# Side-chain substitutions in a minibinder against a Calidithermus chagasin-family inhibitor

A tryptophan on a short helical turn is the most distinctive residue of the site examined on the target, the chagasin family peptidase inhibitor I42 from Calidithermus. All structures and binding effects described here were computed and would need to be confirmed by experiment.

Target sequence: MSKVLTDADHDREVELRPGEELELRLKENPTTGYRWSLEAPDPALLQLLEDDFALAPGGAIGAGGERIFRFRAQAPGQLTLRLRHWQAWSGESSVERHFRLHLRVA

Starting binder, 74 residues: SLKEIIEEMVEATLKVAEKNGYSPKEGKELLSKFIEWGQGDIILTYYKRAKKEKKPEIFEKFMNELIENYRKSQ

Computed backbone of the complex, before any changes:
């Protein structure tokens, strides 16, 4: 069983059980060079399974899509999952948005 | 095969880069940088969509816009 979260869930507290999967879908328009980048969580607590981009179904060129992250909770504990939306070729000053979740694995 | 698709994507990228004034060497270097900057899966996704729909303009327009945005930031 997996939970599916989106941009709207920013700063939410989320409970998971070991072995449970979390899917995070964040809006992304890739023609801009902006991309959601993950601060790697401790893999002993949360394993990254997927980091991929999916186009919106039926969307026009330039309409964008979603950056999809999938994780598996590995062990009891707490962590803050952090991501930033930035244009890597422009560096850290380009960060325009942060996303975080407060995870408790029990 | 995934290798064939990636090779086709590289060729399609170099054609767009050439129209933007890049030599073949410069185009390869630019693509490598885009991949380093985390754009590789995005570029492949647009190439696959263009191929599936048999509409190469999907990829060409995307790649041209990406290159233009990169150049504006330089």
């Amino acid at each position: 069983m997996s939970k599916v979260l989106t941009d709207a869930d920013h700063d939410r507290e989320v409970e998971l059980r070991p072995g449970e999967e979390l899917e995070l879908r964040l809006k992304e328009n890739p023609t801009t060079g902006y991309r959601w980048s993950l601060e790697a969580p401790d893999p002993a607590l949360l394993q990254l399974l997927e980091d991929d981009f999916a186009l919106a179904p039926g969307g026009a060129i330039g309409a964008g899509g979603e950056r999809i992250f999938r994780f598996r909770a590995q062990a009891p504990g707490q962590l803050t999952l952090r991501l930033r939306h930035w244009q890597a070729w422009s560096g850290e000053s380009s960060v325009e948005r942060h996303f975080r979740l407060h995870l408790r694995v029990a | 095969s995934l290798k064939e698709i990636i090779e086709e994507m590289v060729e399609a990228t170099l054609k767009v880069a050439e129209k933007n004034g890049y030599s073949p060497k410069e185009g390869k270097e630019l693509l490598s940088k885009f991949i380093e900057w985390g754009q590789g899966d995005i570029i492949l996704t647009y190439y696959k969509r263009a191929k599936k729909e048999k509409k190469p303009e999907i990829f060409e327009k995307f790649m041209n816009e990406l290159i233009e945005n990169y150049r504006k930031s330089q």

In the starting model, binder helices 2 and 4 surrounded that tryptophan, Trp89, while helix 3 lay across target Pro30, Phe53 and Leu55. Each step made substitutions in the template, meaning the best design up to that point.

## 1. E65I/L66D

In binder helix 4, Glu65 hydrogen-bonded to target Thr31, and Leu66 rested against target Trp89. For predicted binding, the pair was very harmful. Ile65 touched Thr31 without the hydrogen bond, Asp66 only grazed target Pro30 and Trp89, and binder Gln39 lost its bond to the target backbone. Placing a carboxylate in nonpolar surroundings was probably costly, although the two effects were not separated.

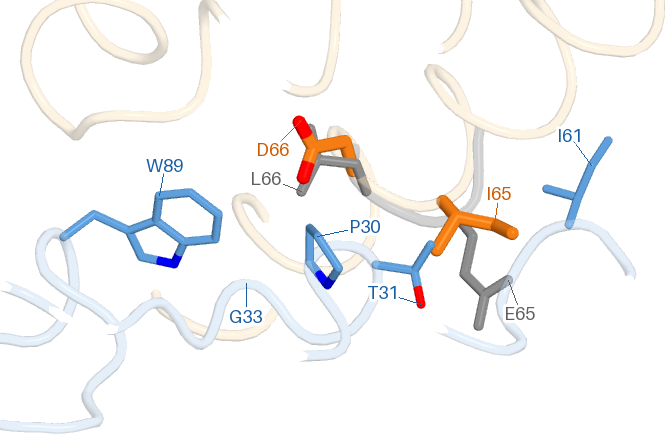
E65I/L66D near target Pro30, Thr31 and Trp89, with old side chains in gray, new ones in orange and target residues in blue. The close-ups each come from a single predicted structure, whose polar contacts are dashed; a bond that most other predictions lack is treated as absent in the text.

## 2. N64S/S73A

Binder Asn64 in helix 4 had no stable target contact, whereas Ser73 hydrogen-bonded to target Trp89. Predicted binding moved in neither direction, and the template was retained. Ser64 stayed out of the interface, and Ala73 merely brushed target Gln87, Trp89 and Ser90. The serine's hydrogen bond therefore appeared dispensable.

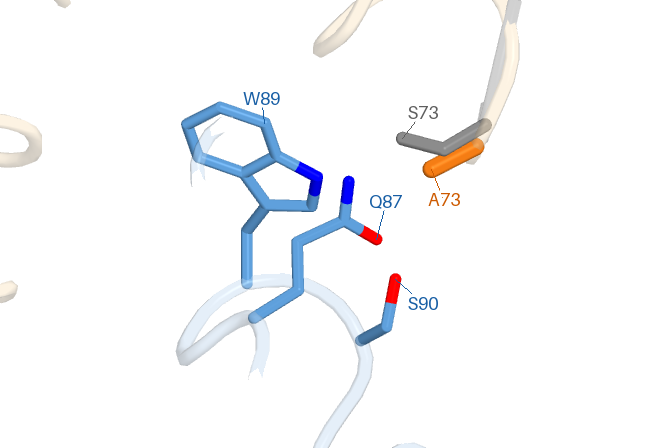
S73A beside target Gln87, Trp89 and Ser90.

## 3. Q39L/I42K

In binder helix 3, Gln39 hydrogen-bonded to the backbone of target Gly33, and Ile42 lay against target Pro30 and Phe53. These substitutions severely hurt predicted binding. The binder could not be placed reliably, so no new contacts could be assigned. A charged lysine facing a nonpolar patch was one plausible cause.

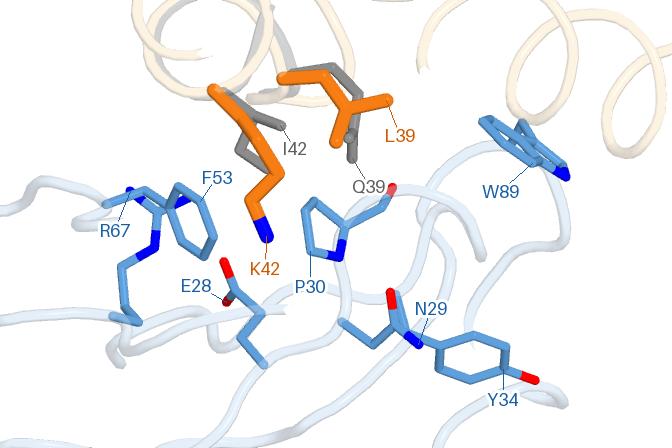
Q39L/I42K laid onto the template's pose, near target Pro30, Tyr34, Phe53 and Trp89.

## 4. D41E/N69W

Binder Asp41 in helix 3 formed a salt bridge with target Arg67, close to target Asp51 and Asp52. Asn69 in helix 4 hydrogen-bonded to the backbone of target Thr31. Upon substitution, the complex was predicted to form far less readily. No dependable arrangement emerged; either a longer acid among like charges or a bulky indole replacing a small amide could have been responsible.

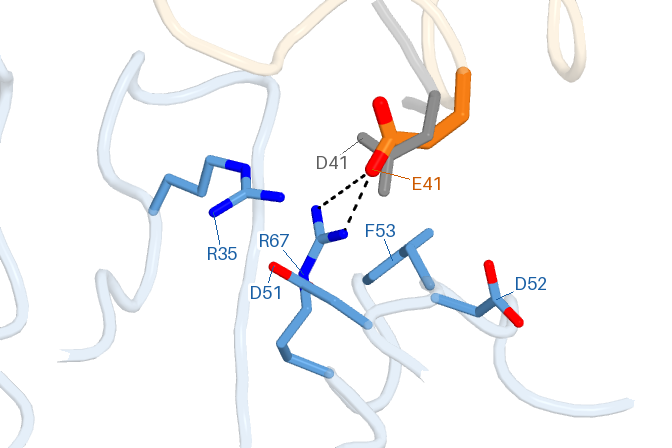
D41E among target Arg35, Asp51, Asp52, Phe53 and Arg67.

## 5. I42Y/E65H

Binder Ile42 contacted target Pro30 and Phe53, and binder Glu65 hydrogen-bonded to target Thr31. For modelled binding, replacing them was harmful. Tyr42 kept the old contacts and added hydrogen bonds to target Glu28 and the Tyr34 backbone, while His65 touched Thr31 without bonding to it. The added contacts may have been outweighed by crowding at position 42 or by the lost bond at 65.

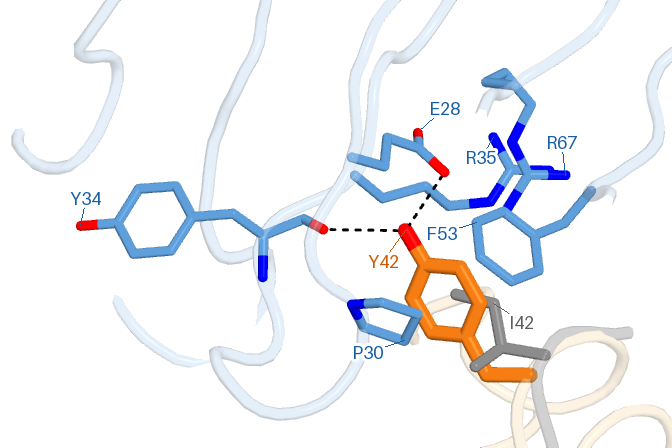
I42Y with target Glu28, Pro30, Tyr34 and Phe53.

## 6. R49D/L66F

Binder Arg49 in helix 3 lay against target Leu55 and hydrogen-bonded to the backbone of target Gly59; binder Leu66 contacted target Trp89. Computed binding shifted neither up nor down, so the starting design remained the template. Asp49 kept only the Leu55 contact, and Phe66 reached target Pro30 and Thr31 as well as Trp89. Both changes seemed tolerated, though a gain could have masked a loss.

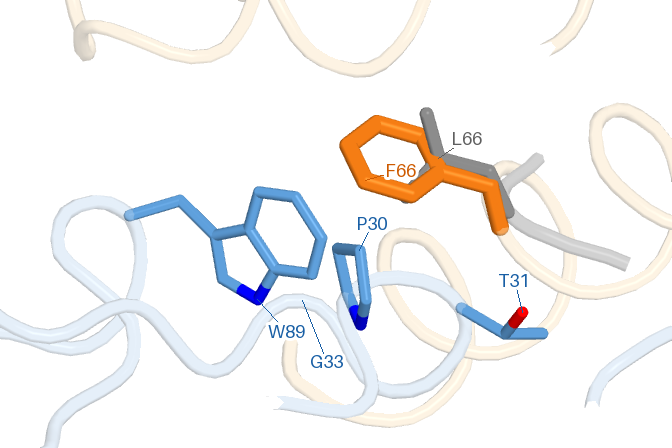
L66F facing target Pro30, Thr31, Gly33 and Trp89.

## 7. Q39F/R49Q

Binder Gln39 and Arg49 each hydrogen-bonded to the target backbone, at Gly33 and Gly59 respectively. The substitutions helped predicted binding, and both entered the template. Although those bonds disappeared, Phe39 settled among target Pro30, Gly33, Arg35 and Trp89, Gln49 stayed against target Leu55, and binder Asp41 gained a hydrogen bond to the backbone of target Phe53. Broad packing by the phenyl ring was a likely explanation, but it was not tested alone.

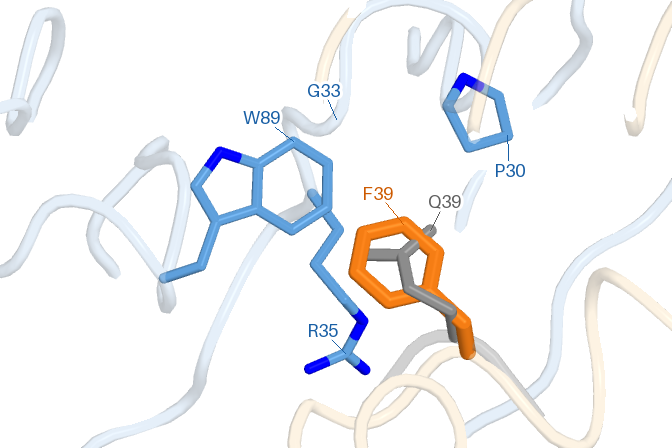
Q39F among target Pro30, Gly33, Arg35 and Trp89.

## 8. W37P/F62Y

Binder Trp37 in helix 2 covered target Ala88 and Trp89, and Phe62 in helix 4 met target Thr31. With these substitutions, the complex was expected to form much less readily. Pro37 reached only Ala88, while Tyr62 still met Thr31. Proline removed aromatic packing against Trp89 and, lacking an amide hydrogen, may have disturbed the helix; the tyrosine hydroxyl could also have contributed.

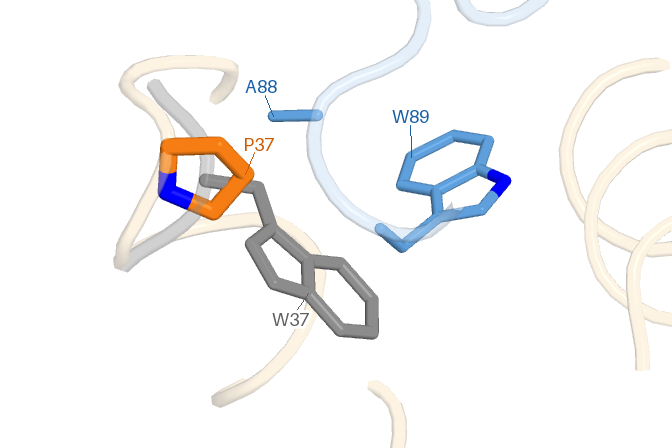
W37P beside target Ala88 and Trp89.

## 9. F34I/F62L

Binder Phe34 in helix 2 leaned on target Trp89, and binder Phe62 on target Thr31. For predicted binding, exchanging both rings for aliphatic groups was highly detrimental. Leu62 contacted target Pro30 and Thr31, but Ile34 made no lasting contact. Binder Leu66 lost Trp89 and binder Trp37 lost target Ala88, even as binder Asn69 and Ser73 moved against Trp89. The pattern suggested that one or both rings had helped organize the surrounding side chains.

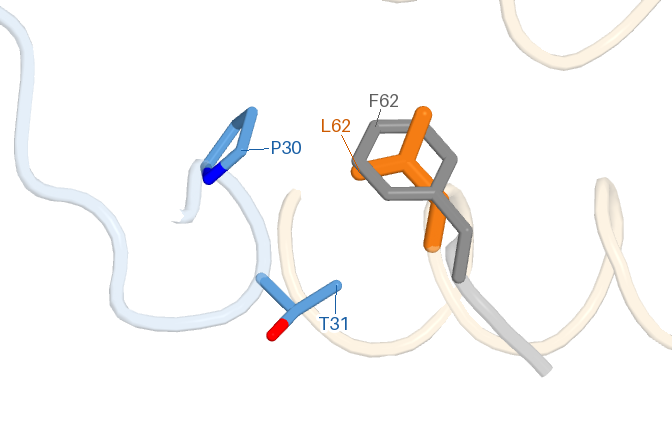
F62L next to target Pro30 and Thr31.

## 10. F39T/T45D

In binder helix 3, Phe39 contacted target Pro30, Gly33, Arg35 and Trp89, and Thr45 sat against target Phe53 and Leu55. Predicted binding went sharply downward. Thr39 scarcely reached Arg35, and Asp45 had no stable partner. Binder Asp41 gained a salt bridge to Arg35 but lost its bond to the Phe53 backbone. The new ion pair apparently could not make up for the packing lost at both positions.

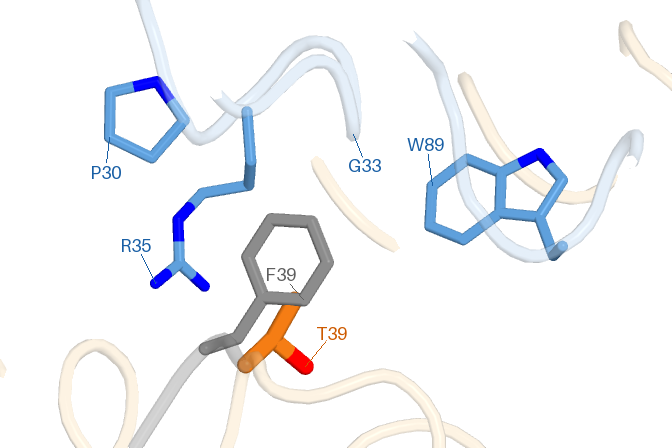
F39T with target Pro30, Gly33, Arg35 and Trp89.

## 11. W37I/Y46L

Binder Trp37 lay over target Ala88 and Trp89, and Tyr46 in helix 3 over target Phe53 and Leu55. This pair greatly weakened modelled binding. Ile37 kept both partners, whereas Leu46 traded Phe53 for target Ile61. Binder Phe39 also lost Trp89, and binder Thr45 lost Phe53. The smaller side chains probably could not reproduce the broad surfaces of the aromatic rings.

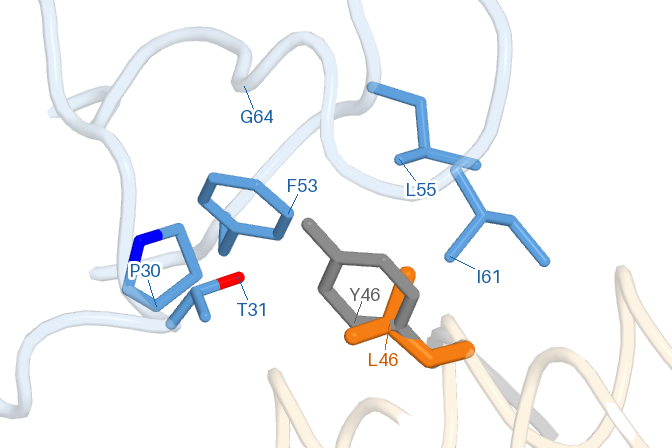
Y46L near target Pro30, Phe53, Leu55 and Ile61.

## 12. G38S/S73D

Binder Gly38, in the loop between helices 2 and 3, hydrogen-bonded through its backbone to target Arg35; binder Ser73 bonded to target Trp89. After substitution, the complex was predicted to form about as readily, and the template was unchanged. Ser38 preserved the backbone bond, and Asp73 hydrogen-bonded to target Gln87 and Trp89, while binder Phe39 lost contact with Trp89. The extra polar contacts may have offered little advantage over bonds to water.

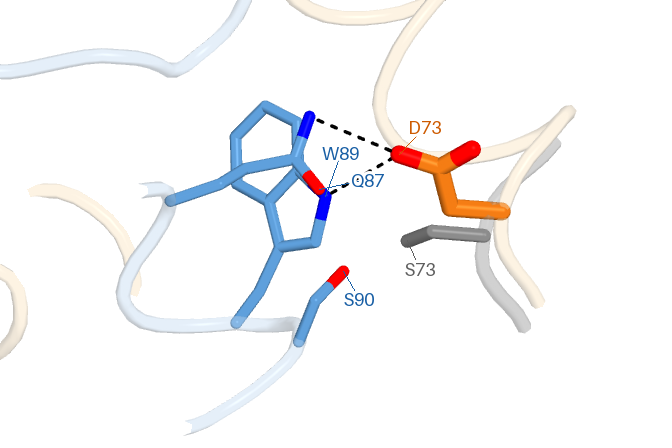
S73D beside target Gln87, Trp89 and Ser90.

## 13. I58L/L66Y

In binder helix 4, Ile58 touched target Ile61, and Leu66 touched target Trp89. For computed binding, the pair was strongly harmful. Leu58 kept its partner, and Tyr66 reached target Pro30, Thr31, Gly33 and Trp89, so the contacts did not explain the loss. Because phenylalanine had been tolerated at 66 in step 6, a buried hydroxyl or crowding with the newer binder Phe39 was plausible, though Leu58 was not excluded.

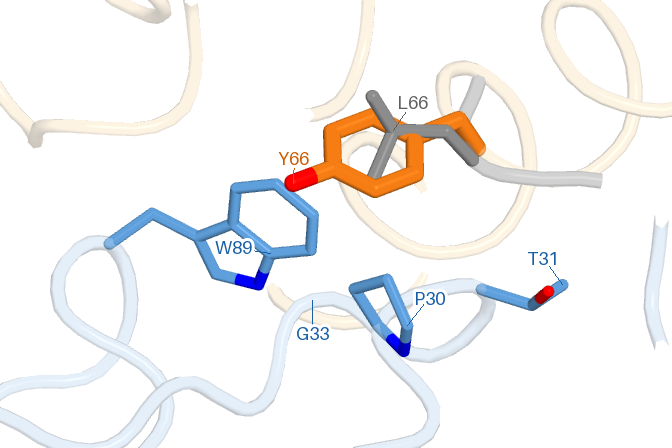
L66Y facing target Pro30, Thr31, Gly33 and Trp89.

## 14. F62Y/E65H

Binder Phe62 rested against target Thr31, which binder Glu65 only skimmed in this template. Predicted binding fell steeply. Tyr62 contacted target Pro30 and Thr31, and His65 contacted Thr31, leaving no obvious defect. Both substitutions had appeared in earlier unfavorable pairs; one possibility was that position 62 could not accommodate a polar hydroxyl.

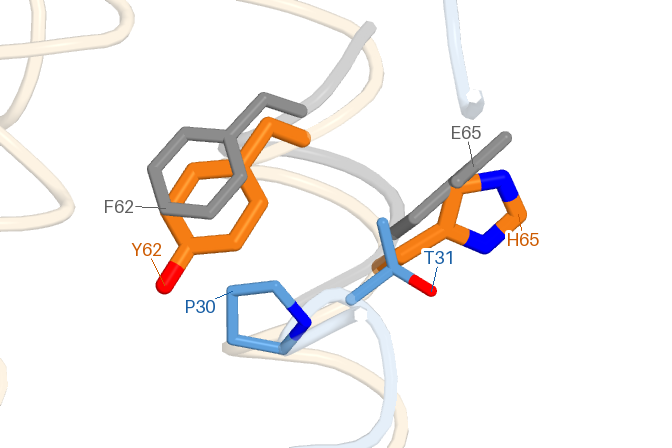
F62Y/E65H next to target Pro30 and Thr31.

## 15. I42A/S73A

Binder Ile42 lay against target Pro30 and Phe53, and binder Ser73 hydrogen-bonded to target Trp89. The two alanines improved predicted binding and were carried forward. Ala42 retained both partners, while Ala73 gave up the hydrogen bond. Binder Asp41 drew closer to target Asp51 and Asp52 and lost its bond to the Phe53 backbone, so the contacts showed no clear gain. Since S73A had belonged to a neutral pair in step 2, closer seating of helix 3 over a smaller residue 42 was a tentative explanation.

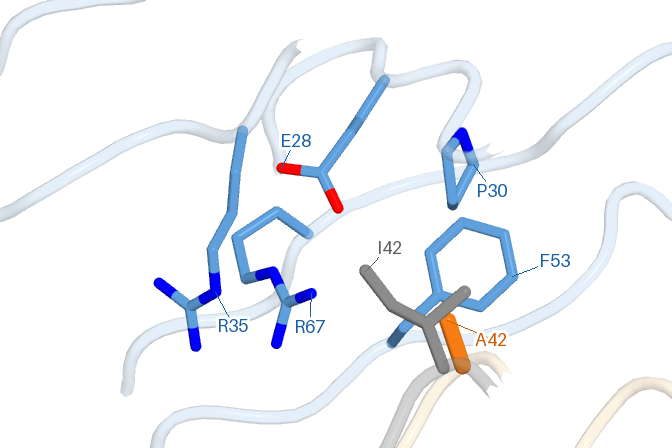
I42A with target Glu28, Pro30, Arg35, Phe53 and Arg67.

## 16. Y46I/A73F

Binder Tyr46 now spanned target Pro30, Phe53 and Leu55, while binder Ala73 made only glancing contact around target Trp89. Upon these changes, the modelled complex formed less readily. Ile46 held only Phe53, and Phe73 lay against target Trp89 and Ser90. Packing added near the binder's end seemingly failed to offset the loss of the tyrosine ring, consistent with step 11.

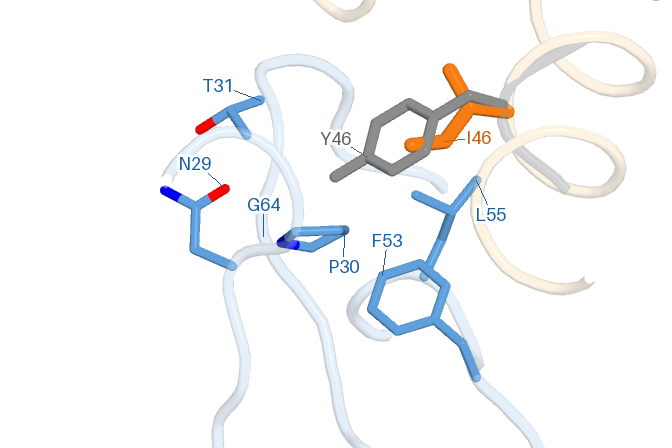
Y46I near target Pro30, Phe53 and Leu55.

## 17. Q49A/K61R

Binder Gln49 contacted target Leu55, and Lys61 in binder helix 4 contacted target Ile61. For predicted binding, the substitutions were inconsequential, and neither was kept. Ala49 hardly reached Leu55, while Arg61 preserved the Ile61 contact, presumably through its similar aliphatic stem. As in step 6, position 49 appeared permissive.

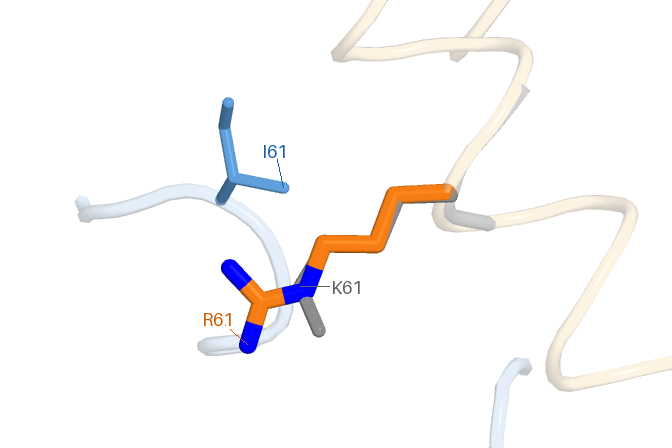
Binder substitution K61R beside target Ile61.

## 18. T45Y/Y70W

Binder Thr45 sat against target Phe53 and Leu55, and Tyr70 in helix 4 against target Trp89. The direction of predicted binding was downward. Trp70 kept its partner, and Tyr45 added contact with target Ala54 and a hydrogen bond to the Leu55 backbone. However, binder Tyr46 and Gln49 both lost Leu55, suggesting that the larger residue 45 displaced its neighbors. A cost from Trp70 remained possible.

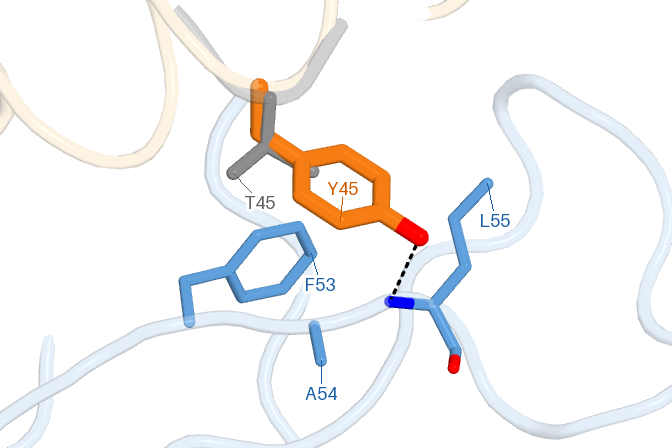
T45Y along target Phe53, Ala54 and Leu55.

## 19. G38A/D41Y

The backbone of binder Gly38 bonded to target Arg35, and binder Asp41 paired with target Arg67 while touching target Asp52. Replacing them badly hurt predicted binding. The variant's position on the target was too uncertain for contacts to be read. Because serine had been tolerated at 38, exchanging the salt bridge for a bulky ring at 41 was the likelier cause.

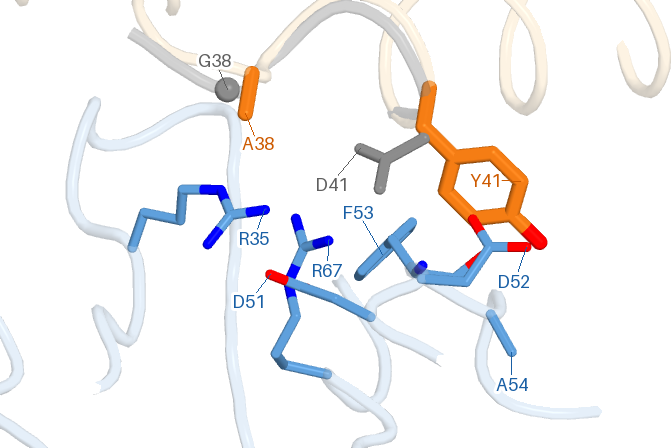
G38A/D41Y laid onto the template's pose, near target Arg35, Asp51, Asp52 and Arg67.

## Final design and preferences of the site

The best design came from step 15 and carried Q39F/I42A/R49Q/S73A. Its predicted binding was far better than that of the starting design, and its interface was modelled with confidence.

Final sequence: SLKEIIEEMVEATLKVAEKNGYSPKEGKELLSKFIEWGFGDAILTYYKQAKKEKKPEIFEKFMNELIENYRKAQ

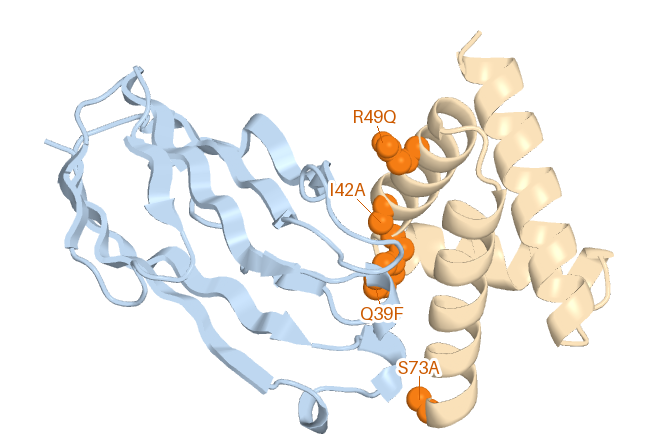
The whole final complex, with the target in pale blue, the binder in pale orange and side chains that differ from the start as orange spheres.

Because substitutions came in pairs, preferences at single positions remained inferences. The predictions favored enclosing target Trp89 with aromatic and nonpolar side chains: binder Phe34, Trp37, Phe39, Leu66 and Tyr70. Across target Pro30, Phe53 and Leu55, they favored small binder residues at 42 and 45, alanine and threonine, beside the broad ring of Tyr46. Binder Phe62 covered target Pro30 and Thr31, and binder Ile58 and Lys61 met target Ile61. The favored design also kept a short acid at 41 for target Arg67, a backbone bond from residue 38 to target Arg35, and hydrogen bonds from binder Glu65 and Asn69 to target Thr31. Binder positions 49 and 73 accepted varied side chains.

The predictions disfavored designs that removed the binder's rings at 34, 37, 39 or 46, placed charge at 42, 45 or 66, or introduced large rings at 41, 42, 45 or 69. Designs with tyrosine at 62 or 66 also fared poorly. Extra contacts often brought no predicted benefit, and the models favored side chains sized to the nonpolar surface they faced.